Engineer: The target is a DUF3465 domain-containing protein, with this sequence: MKLLGVFTLCLIASGTARADEAALCRANAGSYLTGKVTKGPTFAPGQARDGVELSHTHLTLLSDQDGQSYDVAIDNVFATGYDAAGESVPAPLLAIRTGDRLELCGRLYAQGGLGIDWVHTNCGETPRAAQPNGWLKVLAPDGTPGPNLEDSPEYCRLWQ

The starting minibinder is: SIIQELIRITKALIDIVEKAMAKVQAKMKQVQKDAGLFDEEPGEDVDDTPDSVVEELTALLEELLALETINHQLKQILAQLQELAA

Folding the sequences together gives this model.
Amino acid sequence: MKLLGVFTLCLIASGTARADEAALCRANAGSYLTGKVTKGPTFAPGQARDGVELSHTHLTLLSDQDGQSYDVAIDNVFATGYDAAGESVPAPLLAIRTGDRLELCGRLYAQGGLGIDWVHTNCGETPRAAQPNGWLKVLAPDGTPGPNLEDSPEYCRLWQ
Amino acid sequence: SIIQELIRITKALIDIVEKAMAKVQAKMKQVQKDAGLFDEEPGEDVDDTPDSVVEELTALLEELLALETINHQLKQILAQLQELAA
């Protein structure tokens, strides 16, 4: 009898077949974008909090989804190796070049132009649209996501 | 011709989608105005903005992204149809 072993119908699929990054982003309350870097990285200074400068790195991303350009506002404190006196782009973000492809999970904004921020860990809080559990990943040429470059917990206490 | 009729239909769909986008954009502007955000470019830091306002704006932007995605695809289809008709 050729039929009995197939009755187990599960949504469980192989990780690669079901590693829909967009669905994972929605489960973390974020908005999902992919695309090509067309400008940056560019350092932007910020105000200090508890002796830590809350600086940013900006990129421009040409979105695969809608063909529009998005400003990517990256909180430098979540990049590994961020210097607390920080007047420069952290090394993991500095390695990003024009032409690189990114995968983002974050929070869309339109004030001052179309953009996405909160592309970083929410430090273990319950995800919600105002504070998603986001990420920033460089895609390999075959489309495989690299590690989250914005997952350092070192300065999470500043968001407590 | 069939191709000309498809061009007409695609243009009508683009018009419908762009009108829907304009309504979402107008609603976003009203939310920003009511929250005191309209006249300033404060960057991406939203610590001063109530979470409910941020969540409403994010939801409207998700709706706008979905509409822009559809419109982008329709414009690609229109360009292909126009090339066939040339």

Analyst: All structures and binding effects here come from computation, not measurement.

Engineer: Does D47K give the target a stronger partner than the starting design, our first reference?

Analyst: No, a far weaker one is predicted, so D47 stays. This binder loop residue has no consistent target contact, yet with lysine the binder cannot be placed reliably. The charge reversal may be unfavorable near the target's arginines, but the starting contacts don't establish that.

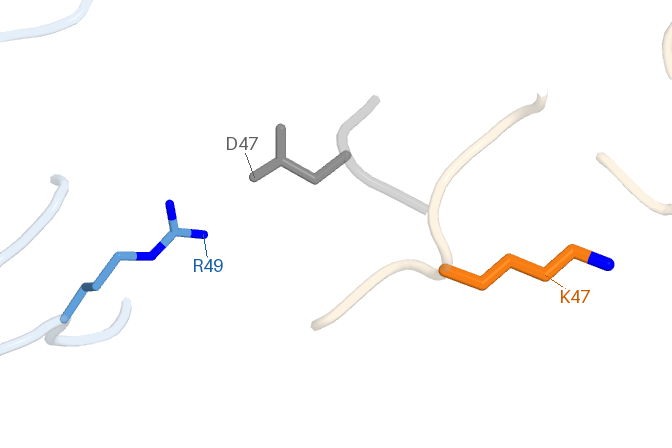
D47K overlaid on the reference pose, with the old side chain gray, the new one orange and target R49 blue. Only one of the repeated predictions is pictured each time, with dashes for its possible hydrogen bonds; some don't hold up in repeat predictions, and the text doesn't count them.

Engineer: Is the F38P design expected to keep, gain or lose binding?

Analyst: It is likely to gain binding, and becomes the reference. F38, in the binder's loop, makes no lasting contact, and proline only grazes target Q111. Nearby, however, binder E41 now rests against target Y109 and forms a backbone-to-backbone hydrogen bond with Q111. Proline restricts the backbone and may favor this loop shape. The gain comes even though E41 approaches the like-charged target D71, and binder D51 and L61 lose their packing against target A130 and A110, respectively.

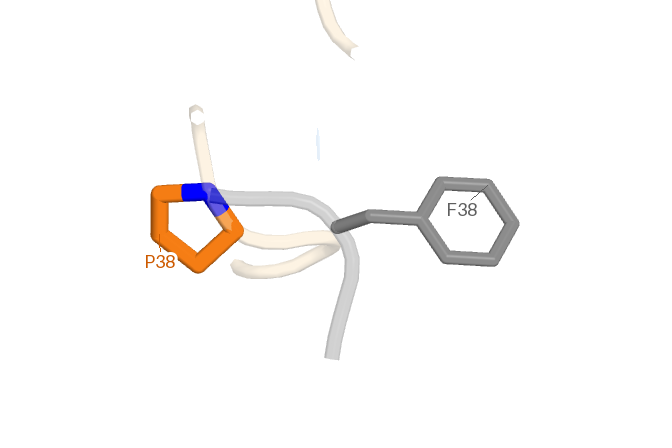
F38P in the binder, with no target residue near enough to draw.

Engineer: Does Q32N reduce binding to the target?

Analyst: Yes, it reduces predicted binding, so Q32 stays. This glutamine in the binder's first helix lies against target Q111, which the shorter asparagine hardly reaches. Binder E41 also loses its contacts with target Y109 and Q111, suggesting that glutamine's length helps hold this region together.

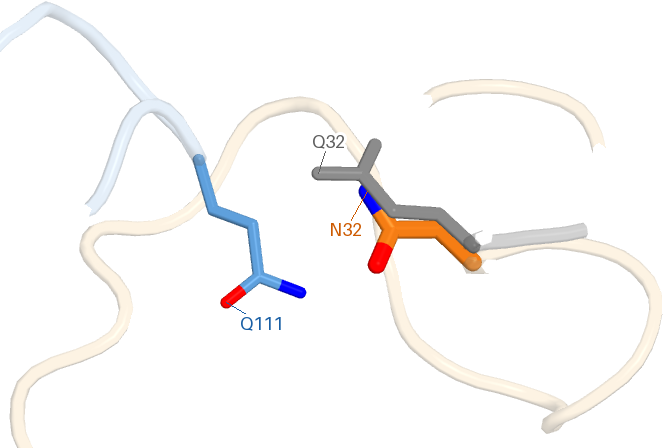
Binder change Q32N beside target Q111.

Engineer: Should L65V go into the affinity-maturation round?

Analyst: No, it is predicted to undermine binding. Leucine, on the binder's second helix, nestles against target L33 and D66. Valine only skims target D66, Y70 and L108. Binder P42 gains packing with target Q111, while binder E62 loses it with target S31. The shorter, beta-branched valine probably fills the space less well, and it is also less suited to a helix.

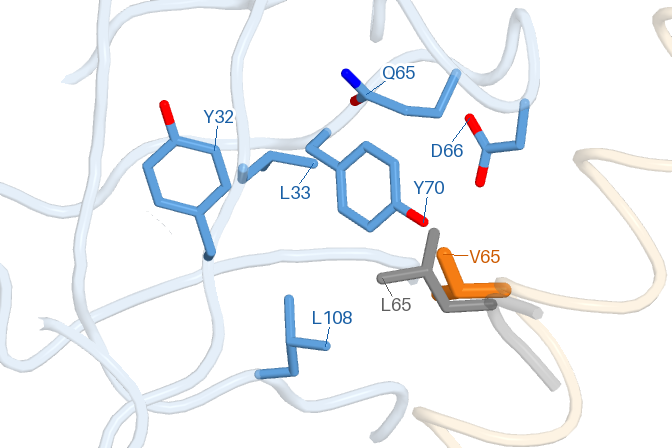
Binder change L65V among target L33, D66, Y70 and L108.

Engineer: Could you check whether Q32I makes a stronger partner than the reference?

Analyst: It makes a much weaker one in the predictions, and is dropped. Glutamine's packing against target Q111 gives way to a complex too uncertain to read contacts from. Since asparagine also falls short, the position may need both reach and a polar tip.

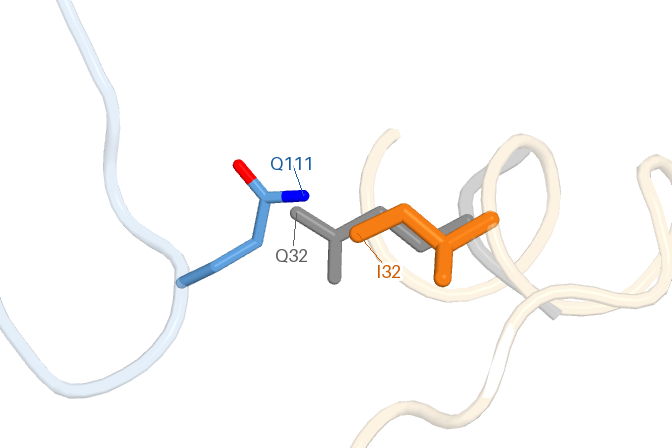
Binder change Q32I overlaid on the reference pose, near target Q111.

Engineer: Would you expect E68G to keep, gain or lose binding?

Analyst: A large gain is likely, and this design becomes the reference. Glutamate on the binder's second helix presses against target D66, whereas glycine only brushes target Q65 and D66. Binder P42 also picks up packing against target Q111. Removing a negative charge beside an aspartate plausibly relieves repulsion, enough to outweigh glycine's usual cost in a helix.

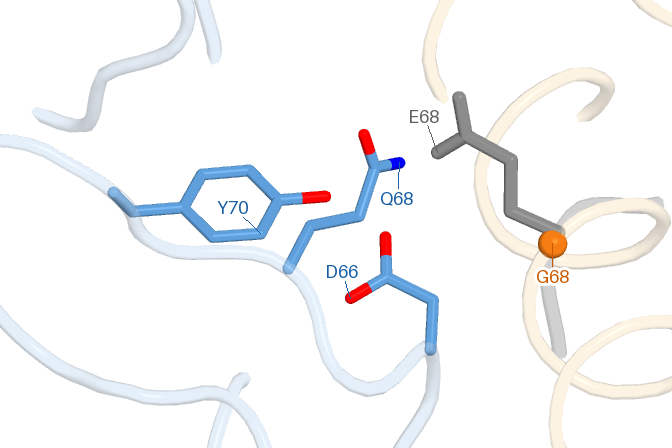
Binder change E68G near target D66, Q68 and Y70.

Engineer: Does H72N weaken binding?

Analyst: No, predicted binding holds, and the reference is unchanged. Histidine on the binder's second helix sits against target D66 and G67. Asparagine keeps the D66 contact and trades the one with G67 for a hydrogen bond to the backbone of target Q65, apparently an even exchange.

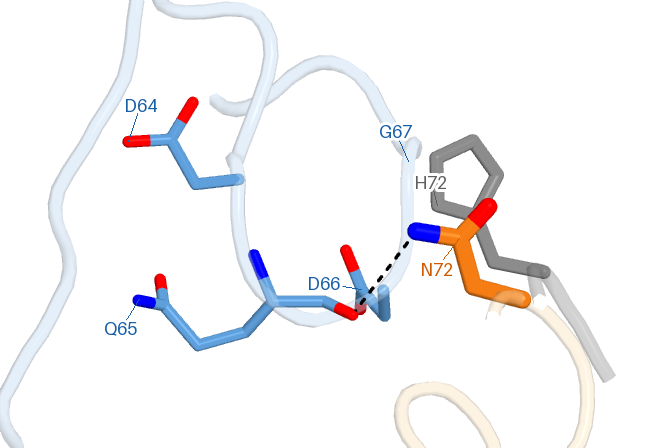
Binder change H72N beside target D64, Q65, D66 and G67.

Engineer: Is T58H worth including in affinity maturation?

Analyst: It is optional, since computed binding seems unaffected, and it is not carried forward. Threonine on the binder's second helix lightly touches target S31 and A129. The larger histidine makes fuller contact with A129, but binder P42 loses its packing with target Q111, so the effects may cancel.

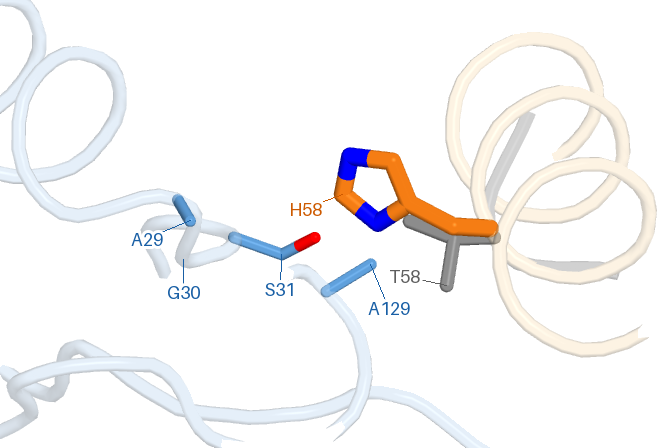
Binder change T58H near target A29, G30, S31 and A129.

Engineer: Does the target get a stronger partner with E40H?

Analyst: No, a weaker one is predicted, so E40 stays. This binder loop glutamate only grazes target Q111 and G112. Histidine leans on Q111 and forms a backbone hydrogen bond with G112, but the binder shifts. Its D39 loses a hydrogen bond to the G112 backbone, and its E41 moves off target Y109 and away from D71. The new contacts seem to displace more useful ones.

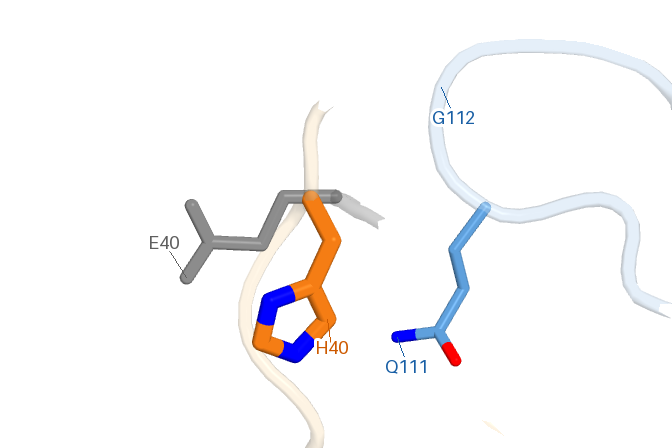
Binder change E40H beside target Q111 and G112.

Engineer: Is E40Q expected to keep, gain or lose binding?

Analyst: It is likely to keep it, and the reference stands. Glutamine skims target Q111 and G112 just as glutamate does. Taken with the histidine result, this suggests that shape matters more than charge at this loop position.

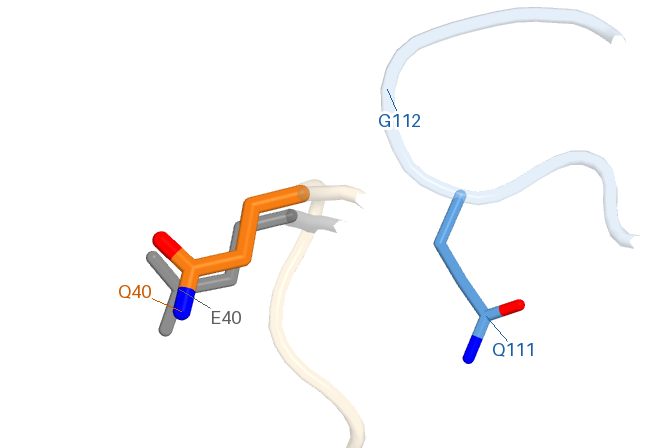
Binder change E40Q beside target Q111 and G112.

Engineer: Does H72F cost any binding?

Analyst: No, modelled binding is about the same, and H72 remains. Phenylalanine covers target D66 and G67 as histidine does. With asparagine also tolerated, this helix position appears not to depend on histidine's particular chemistry.

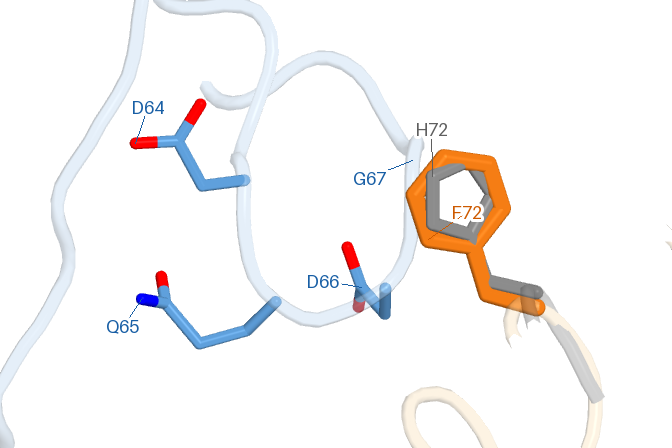
Binder change H72F beside target D64, Q65, D66 and G67.

Engineer: Should G43D go into the maturation round?

Analyst: Yes, it is predicted to boost binding, and this design becomes the reference. Glycine in the binder's loop has no stable target contact, and aspartate only just reaches target H56. It might interact weakly with that histidine or limit the loop's flexibility, but so light a contact doesn't explain the gain by itself.

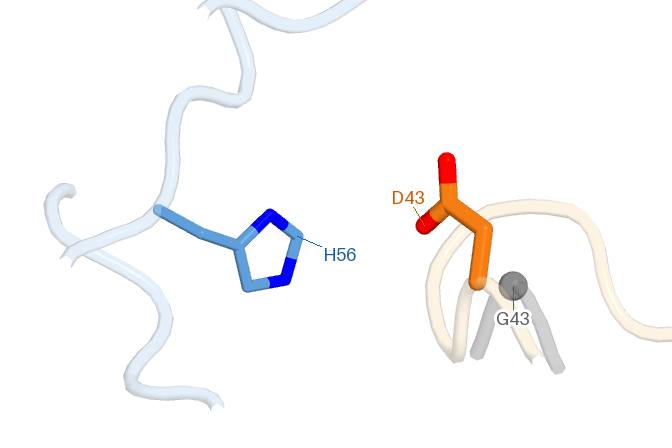
Binder change G43D near target H56.

Engineer: Could you check whether E62I gives a stronger partner than the reference?

Analyst: It gives an equivalent one in the predictions, so E62 stays. Glutamate on the binder's second helix hydrogen-bonds to target S31. Isoleucine cannot, and merely brushes it, while binder D51 loses its packing against target R128. The hydrogen bond probably adds little, perhaps because water competes for it.

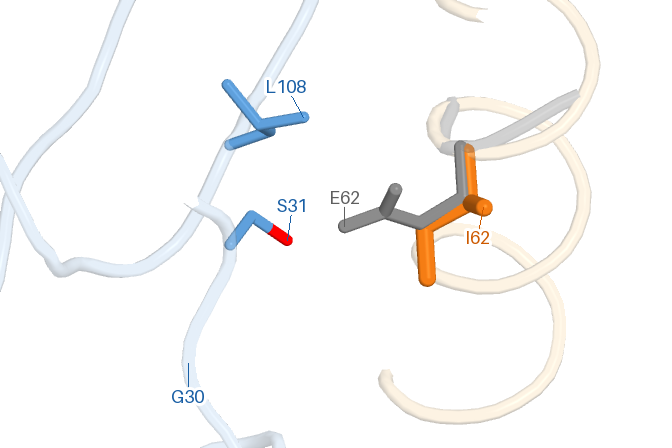
Binder change E62I near target G30, S31 and L108.

Engineer: What is expected of E41R: binding kept, gained or lost?

Analyst: Most likely kept, and the reference retains E41. This binder loop glutamate packs against and hydrogen-bonds to target Y109, but sits near the negative target D71. Arginine makes a salt bridge with D71, hydrogen-bonds to target H58, and lies against H58 and Y109. The better charge match brings no clear predicted benefit. What both residues share, the Y109 packing and a backbone hydrogen bond with target Q111, may matter more.

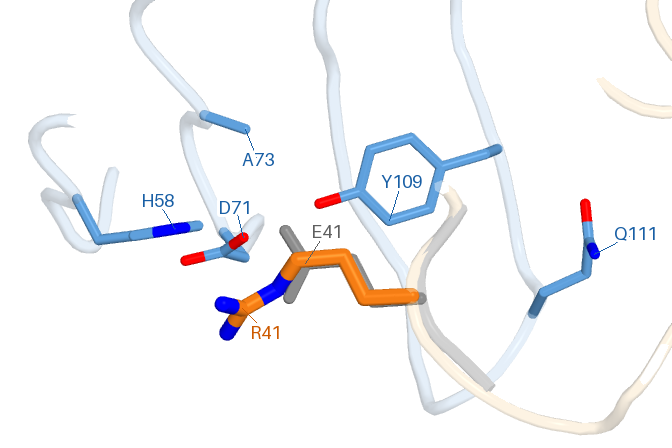
Binder change E41R among target H58, D71, Y109 and Q111.

Engineer: Does Q73F reduce binding?

Analyst: No, binding is predicted to hold, and Q73 stays. Neither glutamine nor phenylalanine at this site on the binder's second helix touches the target consistently, so the aromatic ring seems to have little to work with.

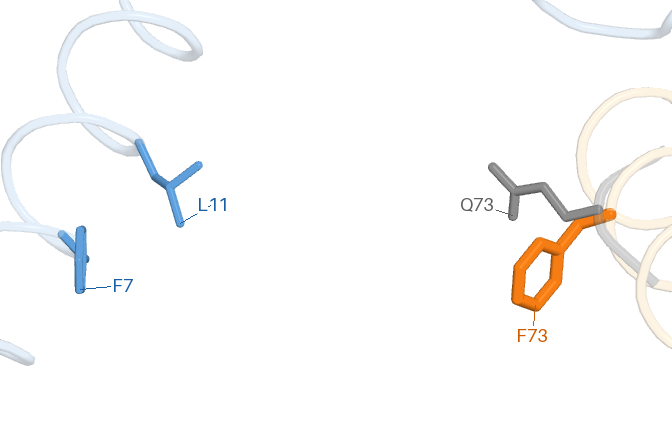
Binder change Q73F with target F7 and L11.

Engineer: Does I77R belong in affinity maturation?

Analyst: It is optional, with computed binding essentially unchanged, and the reference keeps I77. Farther along the binder's second helix, neither isoleucine nor arginine makes a lasting target contact. Binder D51 loses its packing against target R128, at no apparent cost.

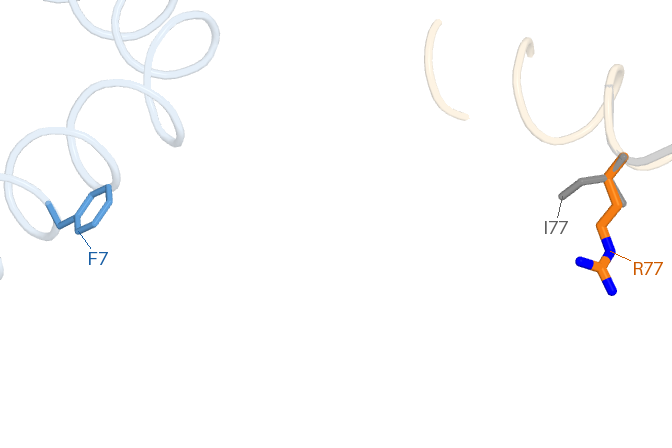
Binder change I77R with target F7.

Engineer: Which design is best overall?

Analyst: The one combining F38P, G43D and E68G. It is predicted to bind far better than the start, and its interface is modelled with confidence. Its sequence is: SIIQELIRITKALIDIVEKAMAKVQAKMKQVQKDAGLPDEEPDEDVDDTPDSVVEELTALLEELLALGTINHQLKQILAQLQELAA

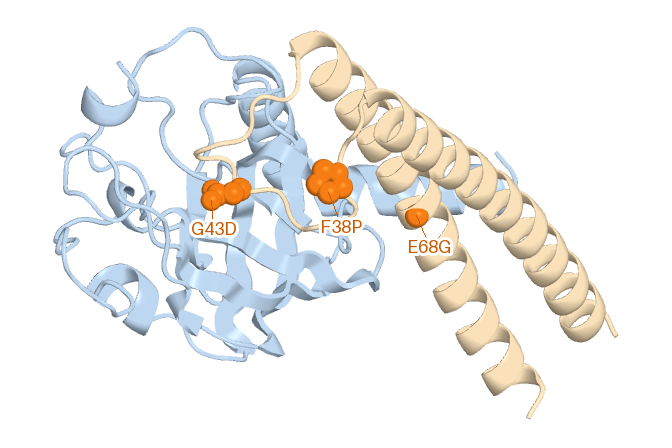
The final complex, with the target pale blue, the binder pale orange and the side chains that differ from the start as orange spheres.

Engineer: What does this target want from a binder?

Analyst: The predictions favor an interface shared between the binder's loop and second helix, supported by glutamine at 32 on the first helix. The loop does well with proline at 38 and aspartate at 43. Binder D39 hydrogen-bonds to the backbone of target G112, and a long side chain of either charge at 41 lies on target Y109 while its backbone pairs with Q111. Binder E44 hydrogen-bonds to target W118 and H120, though no change tests it. In the best design, binder D47 and D51 form salt bridges with target R107 and R128, respectively, which may explain why lysine at 47 fares so poorly.

On the second helix, binder V54, L61 and L65 supply nonpolar packing, with leucine favored over valine at 65. Glycine is much preferred to glutamate at 68, facing target D66. Binder positions 58, 62, 72, 73 and 77 tolerate the changes tried. The predictions argue against shortening Q32 or making it nonpolar, putting histidine at 40, reversing the charge at 47, or placing an acid against target D66.